# Reading the interface between a minibinder and MutT

The starting design is an 89-residue helical minibinder that lies across MutT, a NUDIX-family 8-oxo-dGTP pyrophosphatase from Flavobacteriaceae.

Target sequence: MLRLRELENLDIEQKKPKQAAVMAVFYPGLQEETRFVLILRKTYRGVHSNQIGFPGGRVEEHDEDLMQTALRETEEEVGIPRSEVTVLRELTRLYIPPSNFWVQPYMGLMQRTPQLVPQEEEVESVLEIDLDEFMSESCLTTQTLSTSYAKDISVPAFLLSGHVVWGATAMMLSEMKDILKQTL

Starting design: MTIKEAFELFKKFFPDASETEEEFIDFLSAPRHPRFYYDFLRENFSREEALLKALSAVFMSFLEEPLDLLTEEIKEKARKVLKIMKENS

Backbone model:
């Protein structure tokens, strides 16, 4: 599976990679506390809301690169103007083998408090996360995953503003937290 | 179930992935996003058990990831793989 990424990076016309991008945008809140946003996405099937993630989405034809995908989706979904975001760095790409998708996360910074505007069609609510809450040891918790198709597994999760965030989003949050610990 | 048997199972359902067993293990445990689950599981489980449990947790994560990047056909295949792993554990 990891070799598929290497082949896709060769930009072979017959094997164009499927790509998506997401962004963590940091900004000052009204009391100058540092925040970033996650979104609770609307479900297509009325299924329970396990759809907490970063702003982001699939590449579209007019995107110049993945950074522009992340910036465009962030503006569309939460109303943060792309012109006011400074992209600070990439996180590690997440490969999703069953669908052959790559998700490129970015970290960005907006130097003023945004007016957040949830996109009606896709966003149920915007979750503003205090950086101090995220950096606390108390936000890391454990969830037991139990389904008819998988054995009970205890996994780490983040408890942020009363929401349990696990899965792909939690994997990316974990890397982000490690990076911030090394720089703060 | 062994990690080798799990690798062969996933190769059967996703045959276009031409990865070795070593690359499969690296996906779960090298410094990449899936290691978040593997490292946590290693606190209480052997290497092989942690790899198998991490594999399960990672694929459950893909089934519910927020951008909905899997088709229903792919989701059904992933659920079948996870169910086989459950039945053989």
């Amino acid at each position: 599976m990891l070799r598929l990424r290497e082949l896709e990076n060769l930009d072979i016309e017959q094997k164009k990679p499927k790509q998506a991008a997401v962004m963590a945008v940091f900004y000052p809140g009204l009391q100058e506390e540092t925040r970033f946003v996650l979104i609770l996405r609307k479900t297509y099937r009325g299924v329970h809301s396990n759809q907490i993630g970063f702003p982001g989405g699939r590449v579209e034809e007019h995107d110049e690169d993945l950074m522009q995908t992340a910036l465009r989706e962030t503006e569309e979904e939460v109303g943060i103007p792309r012109s006011e975001v400074t992209v600070l760095r990439e996180l590690t790409r997440l490969y999703i083998p069953p669908s052959n998708f790559w998700v490129q996360p970015y970290m960005g910074l907006m130097q003023r408090t945004p007016q957040l505007v949830p996109q009606e069609e896709e966003v149920e609510s915007v979750l503003e996360i205090d950086l101090d809450e995220f950096m606390s040891e108390s936000c890391l918790t454990t969830q037991t995953l139990s389904t008819s198709y998988a054995k009970d597994i205890s996994v780490p999760a983040f408890l942020l503003s009363g929401h349990v965030v696990w899965g792909a989003t939690a994997m990316m949050l974990s890397e982000m937290k490690d990076i911030l610990k090394q720089t703060l | 179930m062994t990690i080798k048997e799990a690798f062969e199972l996933f190769k059967k359902f996703f045959p276009d992935a031409s990865e070795t067993e070593e690359e499969f293990i690296d996906f779960l445990s090298a410094p990449r996003h899936p290691r978040f689950y593997y490292d946590f599981l290693r606190e209480n489980f052997s290497r092989e058990e942690a790899l198998l449990k991490a594999l399960s947790a990672v694929f459950m994560s893909f089934l519910e990831e927020p951008l909905d990047l899997l088709t229903e056909e792919i989701k059904e295949k992933a659920r079948k793989v996870l169910k086989i792993m459950k039945e053989n554990s």

The binder's third helix rests against target Pro156 and Met171. Its fourth and fifth helices meet both target Pro98 and the target loop bearing Tyr149, while the loop between them reaches target Arg58. All structures and binding effects here are computed rather than measured, and may be mistaken. Each step is compared with the current lead, initially the starting design.

## Step 1: M60F

Binder Met60, in helix 4, touches target Leu145 and Ala150. Within this binding region, M60F is predicted to disfavor binding and is set aside. The ring keeps target Leu145 and reaches Thr147, Tyr149 and Trp166, but leaves Ala150. Its rigid bulk may fit poorly here.

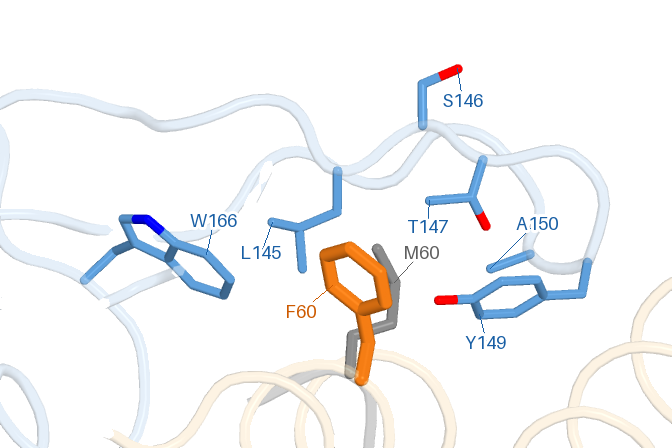
M60F beside target Leu145, Tyr149 and Trp166, with the old side chain gray, the new one orange and target residues blue. Each close-up shows one of several predicted models, with close polar atoms joined by dashes; the text goes by what most predictions agree on, which may be fewer bonds.

## Step 2: S18F

Binder Ser18 occupies a loop and has no stable target contact. For predicted binding, S18F is beneficial, and it enters the lead. The phenylalanine meets target Pro97, probably gaining from the favorable packing of aromatic rings against proline.

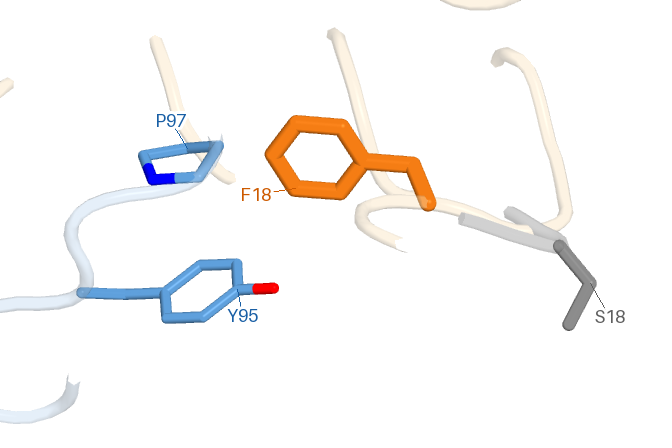
S18F near target Tyr95 and Pro97, with the old binder superimposed on the new pose.

## Step 3: L41F

Binder Leu41, in helix 3, leans on target Ile153. Against the current lead, the L41F variant's predicted binding is judged better, and the change is kept. The partner remains the same, so the larger ring may simply cover it more fully.

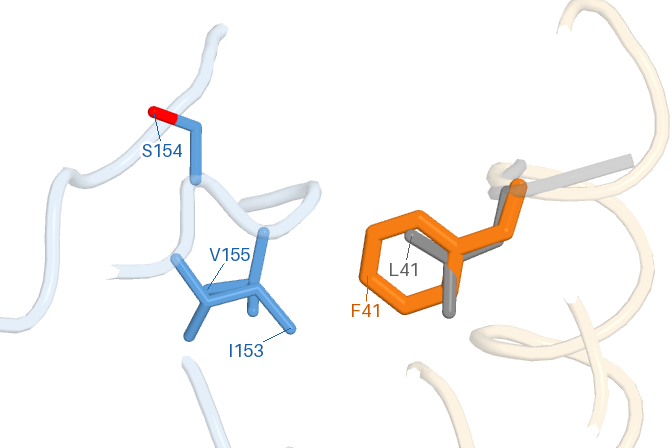
L41F beside target Ile153 and Val155.

## Step 4: I74D

Binder Ile74, in helix 5, contacts target Pro98 and Ser99. I74D has a neutral influence on modelled binding and is not retained. Aspartate keeps both partners, suggesting a site exposed enough to accept charge.

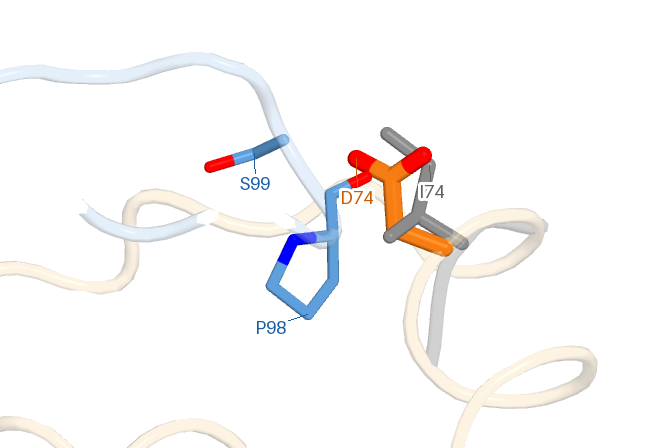
I74D beside target Pro98 and Ser99.

## Step 5: F10L and M60S

Binder Phe10, in helix 1, grazes target Pro97, while binder Met60 meets target Leu145, Thr147 and Ala150. For predicted binding, F10L with M60S is neutral, so the lead stands. Leucine makes no lasting contact, and serine only brushes the target. Methionine's packing appears dispensable, though compensation between the changes is possible.

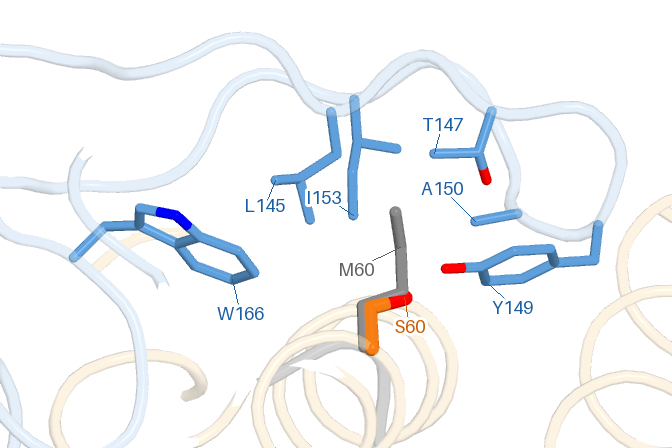
M60S among target Leu145, Ala150 and Trp166.

## Step 6: L67P

Binder Leu67, in the loop after helix 4, lies against target Gly57. The L67P variant is predicted to bind worse than the current lead and is dropped. Proline loses that contact, and neighboring binder residues release target Ile52, Gly53 and Arg58 from their packing. Its constrained backbone may distort the loop.

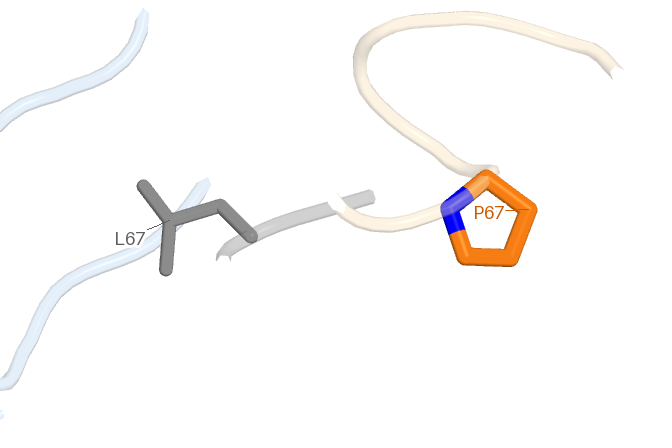
L67P, with the old binder superimposed on the new pose and no target residue near enough to draw.

## Step 7: F59D and I74W

Binder Phe59, in helix 4, shares target Pro98 with binder Ile74, which also touches target Ser99. Together, F59D and I74W are predicted to disfavor binding strongly, and both are discarded. The variant cannot be placed reliably. Buried charge or tryptophan crowding could be responsible, but this pair cannot distinguish them.

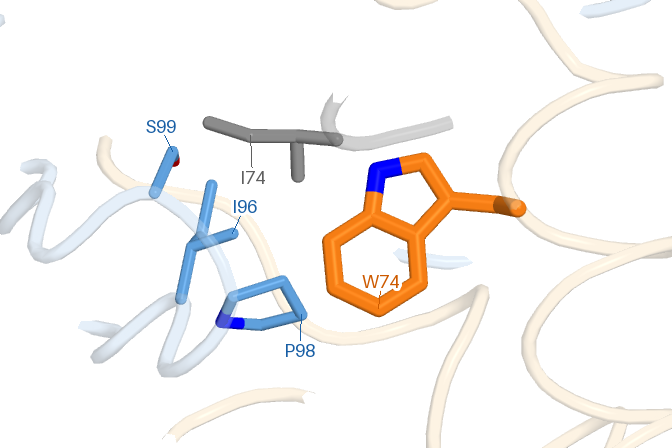
I74W near target Ile96, Pro98 and Ser99, with the variant superimposed on the earlier pose.

## Step 8: F59K

Here binder Phe59, which rests on target Pro98, changes alone. For predicted binding, F59K is severely detrimental, and the lead stands. Again no dependable pose emerges. Both charged replacements accompany large losses, suggesting that this position needs a nonpolar side chain for packing or folding.

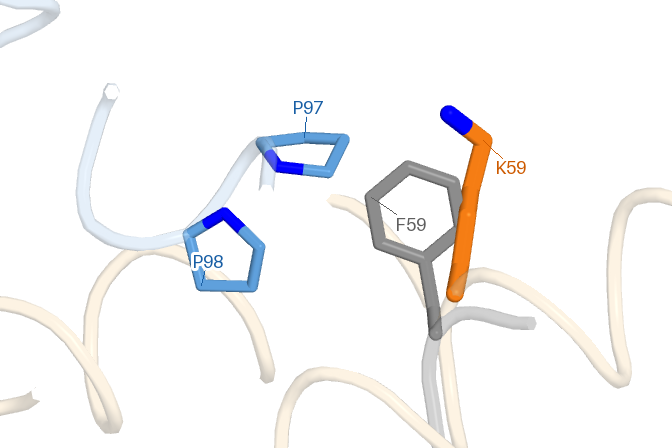
F59K near target Pro97 and Pro98.

## Step 9: S61Q

Binder Ser61, in helix 4, touches target Gly167. The S61Q variant's computed binding is judged about equivalent to the lead's, and it is not kept. Glutamine adds target Met171 and a hydrogen bond to the target Ala168 backbone. Binder Tyr37, however, loses its bond to target Gly167, perhaps cancelling the gain.

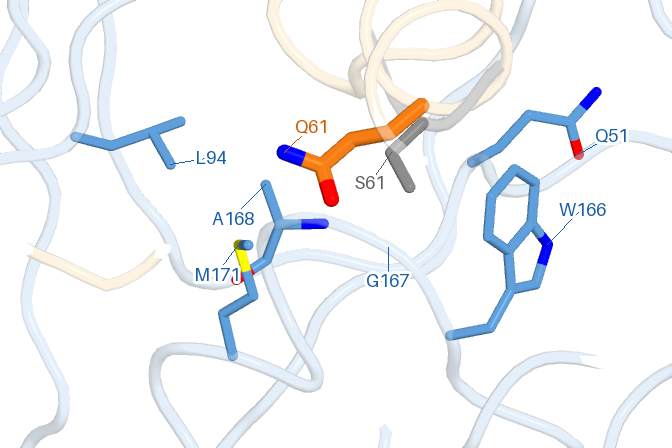
S61Q beside target Gly167, Ala168 and Met171.

## Step 10: D16S

Binder Asp16, in a loop, only skims target Lys15. D16S has a neutral influence on predicted binding and is left out. Serine finds no regular partner, implying that the original charge contributes little.

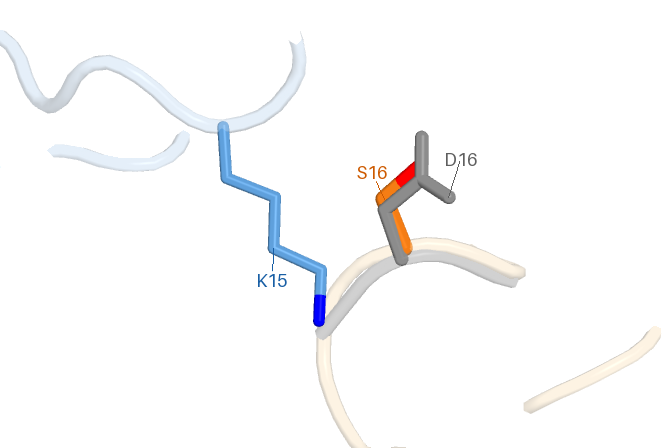
D16S near target Lys15.

## Step 11: R79L and K86E

In helix 5, binder Arg79 contacts target Tyr149, and binder Lys86 meets target Ala150 and Lys151. For modelled binding, R79L with K86E is detrimental, and neither is kept. Leucine retains the tyrosine, and glutamate forms a salt bridge with target Lys151. Lost packing around target Ala150 may outweigh that bridge, though neither change can be blamed alone.

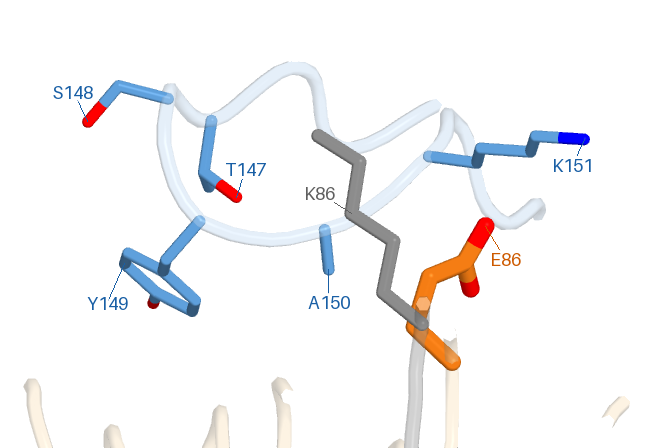
K86E beside target Ala150 and Lys151.

## Step 12: R35K and L63F

Binder Arg35, in helix 3, has no consistent target partner, while binder Leu63, in helix 4, touches target Tyr149. The variant with R35K and L63F is predicted to bind worse than the current lead and is dropped. Lysine remains unengaged and phenylalanine keeps the tyrosine, so the contacts do not explain the loss.

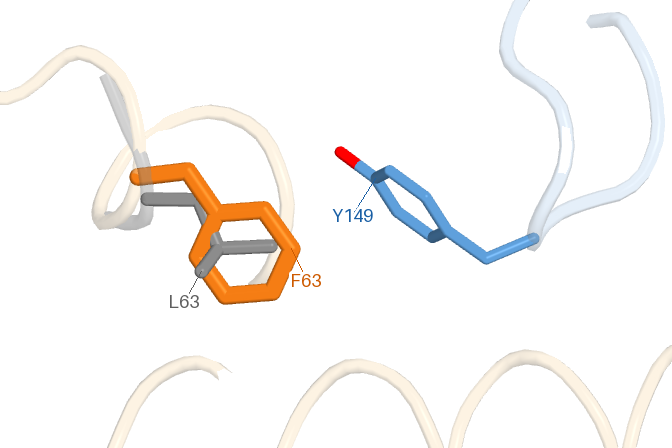
L63F beside target Tyr149.

## Step 13: F40W and D68E

Binder Phe40, in helix 3, covers target Thr142, Val155 and Pro156, while binder loop residue Asp68 hydrogen-bonds through its backbone to target Arg58. Together, F40W and D68E have a neutral influence on predicted binding, leaving the lead unchanged. Tryptophan gives up the valine but keeps the other partners. Glutamate preserves the bond, presumably because it needs no particular side chain.

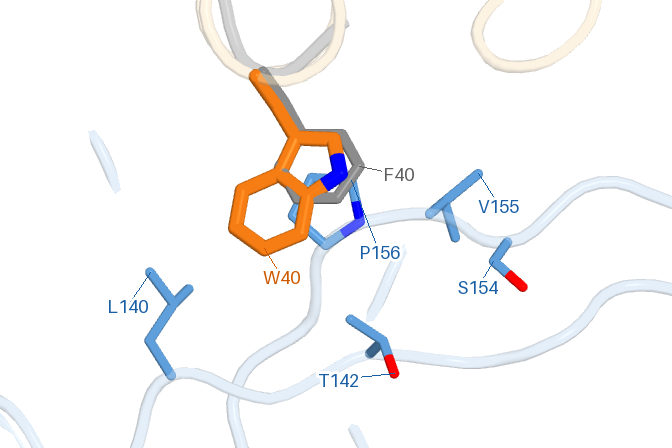
F40W near target Thr142, Val155 and Pro156.

## Step 14: E65S

Binder loop residue Glu65 lightly brushes target Gln51, Ile96 and Ala168. For computed binding, E65S is neutral and is not adopted. Serine grazes only target Gln51, suggesting that the longer acidic side chain adds little.

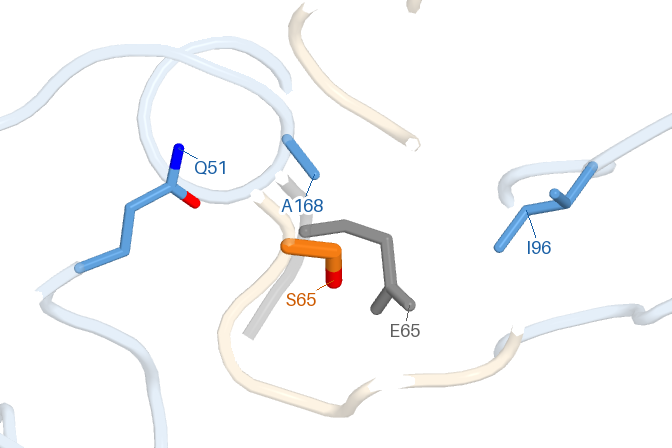
E65S near target Gln51, Ile96 and Ala168.

## Step 15: F27Y and P31Y

Binder Phe27, in helix 2, lies on target Tyr95 and Pro97, while binder loop residue Pro31 lacks a stable contact. With F27Y and P31Y, predicted binding is judged better than the lead's, and both are carried forward. Binder Tyr27 keeps the packing and hydrogen-bonds to the target Tyr95 backbone. Binder Tyr31 meets target Thr92 and bonds to the target Arg93 backbone. Either or both may help by combining ring packing with a polar anchor.

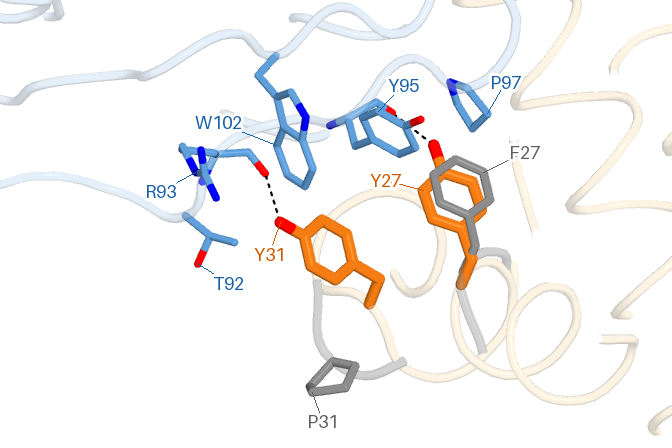
F27Y and P31Y along target Thr92, Arg93, Tyr95 and Pro97.

## Step 16: F59L

Binder Phe59 still rests on target Pro98. F59L has a neutral influence on modelled binding, and the lead stands. Leucine scarcely reaches the proline, so nonpolar character seems more important here than aromatic contact.

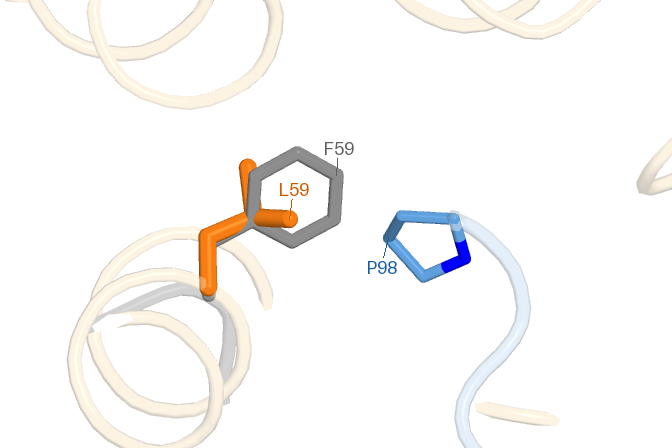
F59L beside target Pro98.

## Step 17: R79E

Binder Arg79 lies against target Tyr149. For predicted binding, R79E is neutral and is not retained. Glutamate keeps the contact despite the reversed charge, suggesting that the tyrosine mainly uses the side chain's hydrocarbon portion.

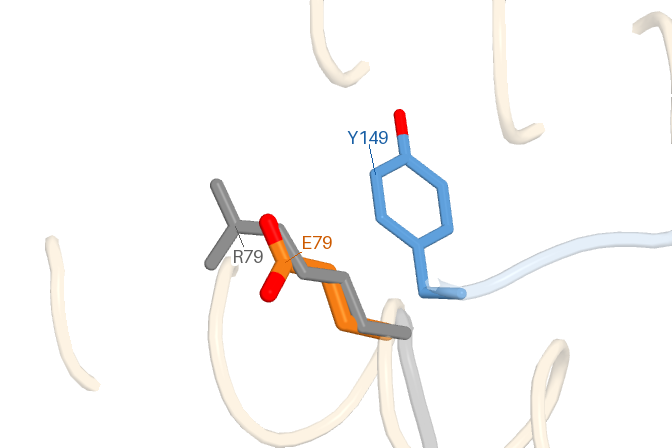
R79E beside target Tyr149.

## The design with S18F, F27Y, P31Y and L41F

The best design is the lead from step 15. It is predicted to bind far better than the start, with a confidently modelled interface.

Final design: MTIKEAFELFKKFFPDAFETEEEFIDYLSAYRHPRFYYDFFRENFSREEALLKALSAVFMSFLEEPLDLLTEEIKEKARKVLKIMKENS

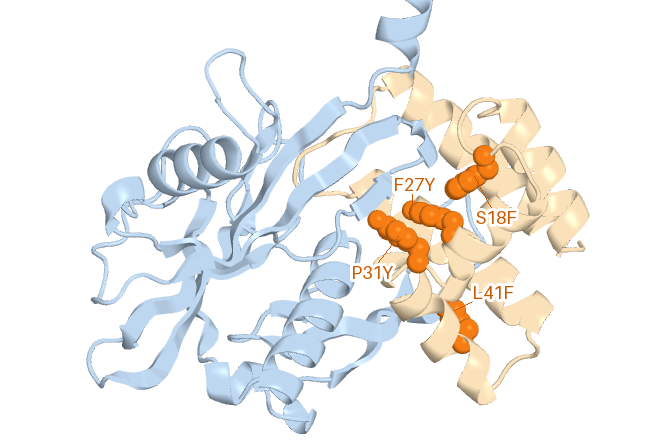
The final complex, with the target pale blue, the binder pale orange and side chains that differ from the start as orange spheres.

## What this target wants from a binder

The predictions favor phenylalanine at binder position 18, against target Pro97, and at 41, against target Ile153. They also favor tyrosines at binder positions 27 and 31, tested only together, which bond to the target backbone. Binder His33, Phe36, Tyr37 and Phe62 pack around target Met171, although no change tests their importance.

Binder position 59 is best kept nonpolar, with phenylalanine or leucine, whereas 74 and 79 tolerate acidic residues. The predictions argue against phenylalanine at binder position 60, proline at 67, the pairs R79L with K86E and R35K with L63F, and above all a charge at 59.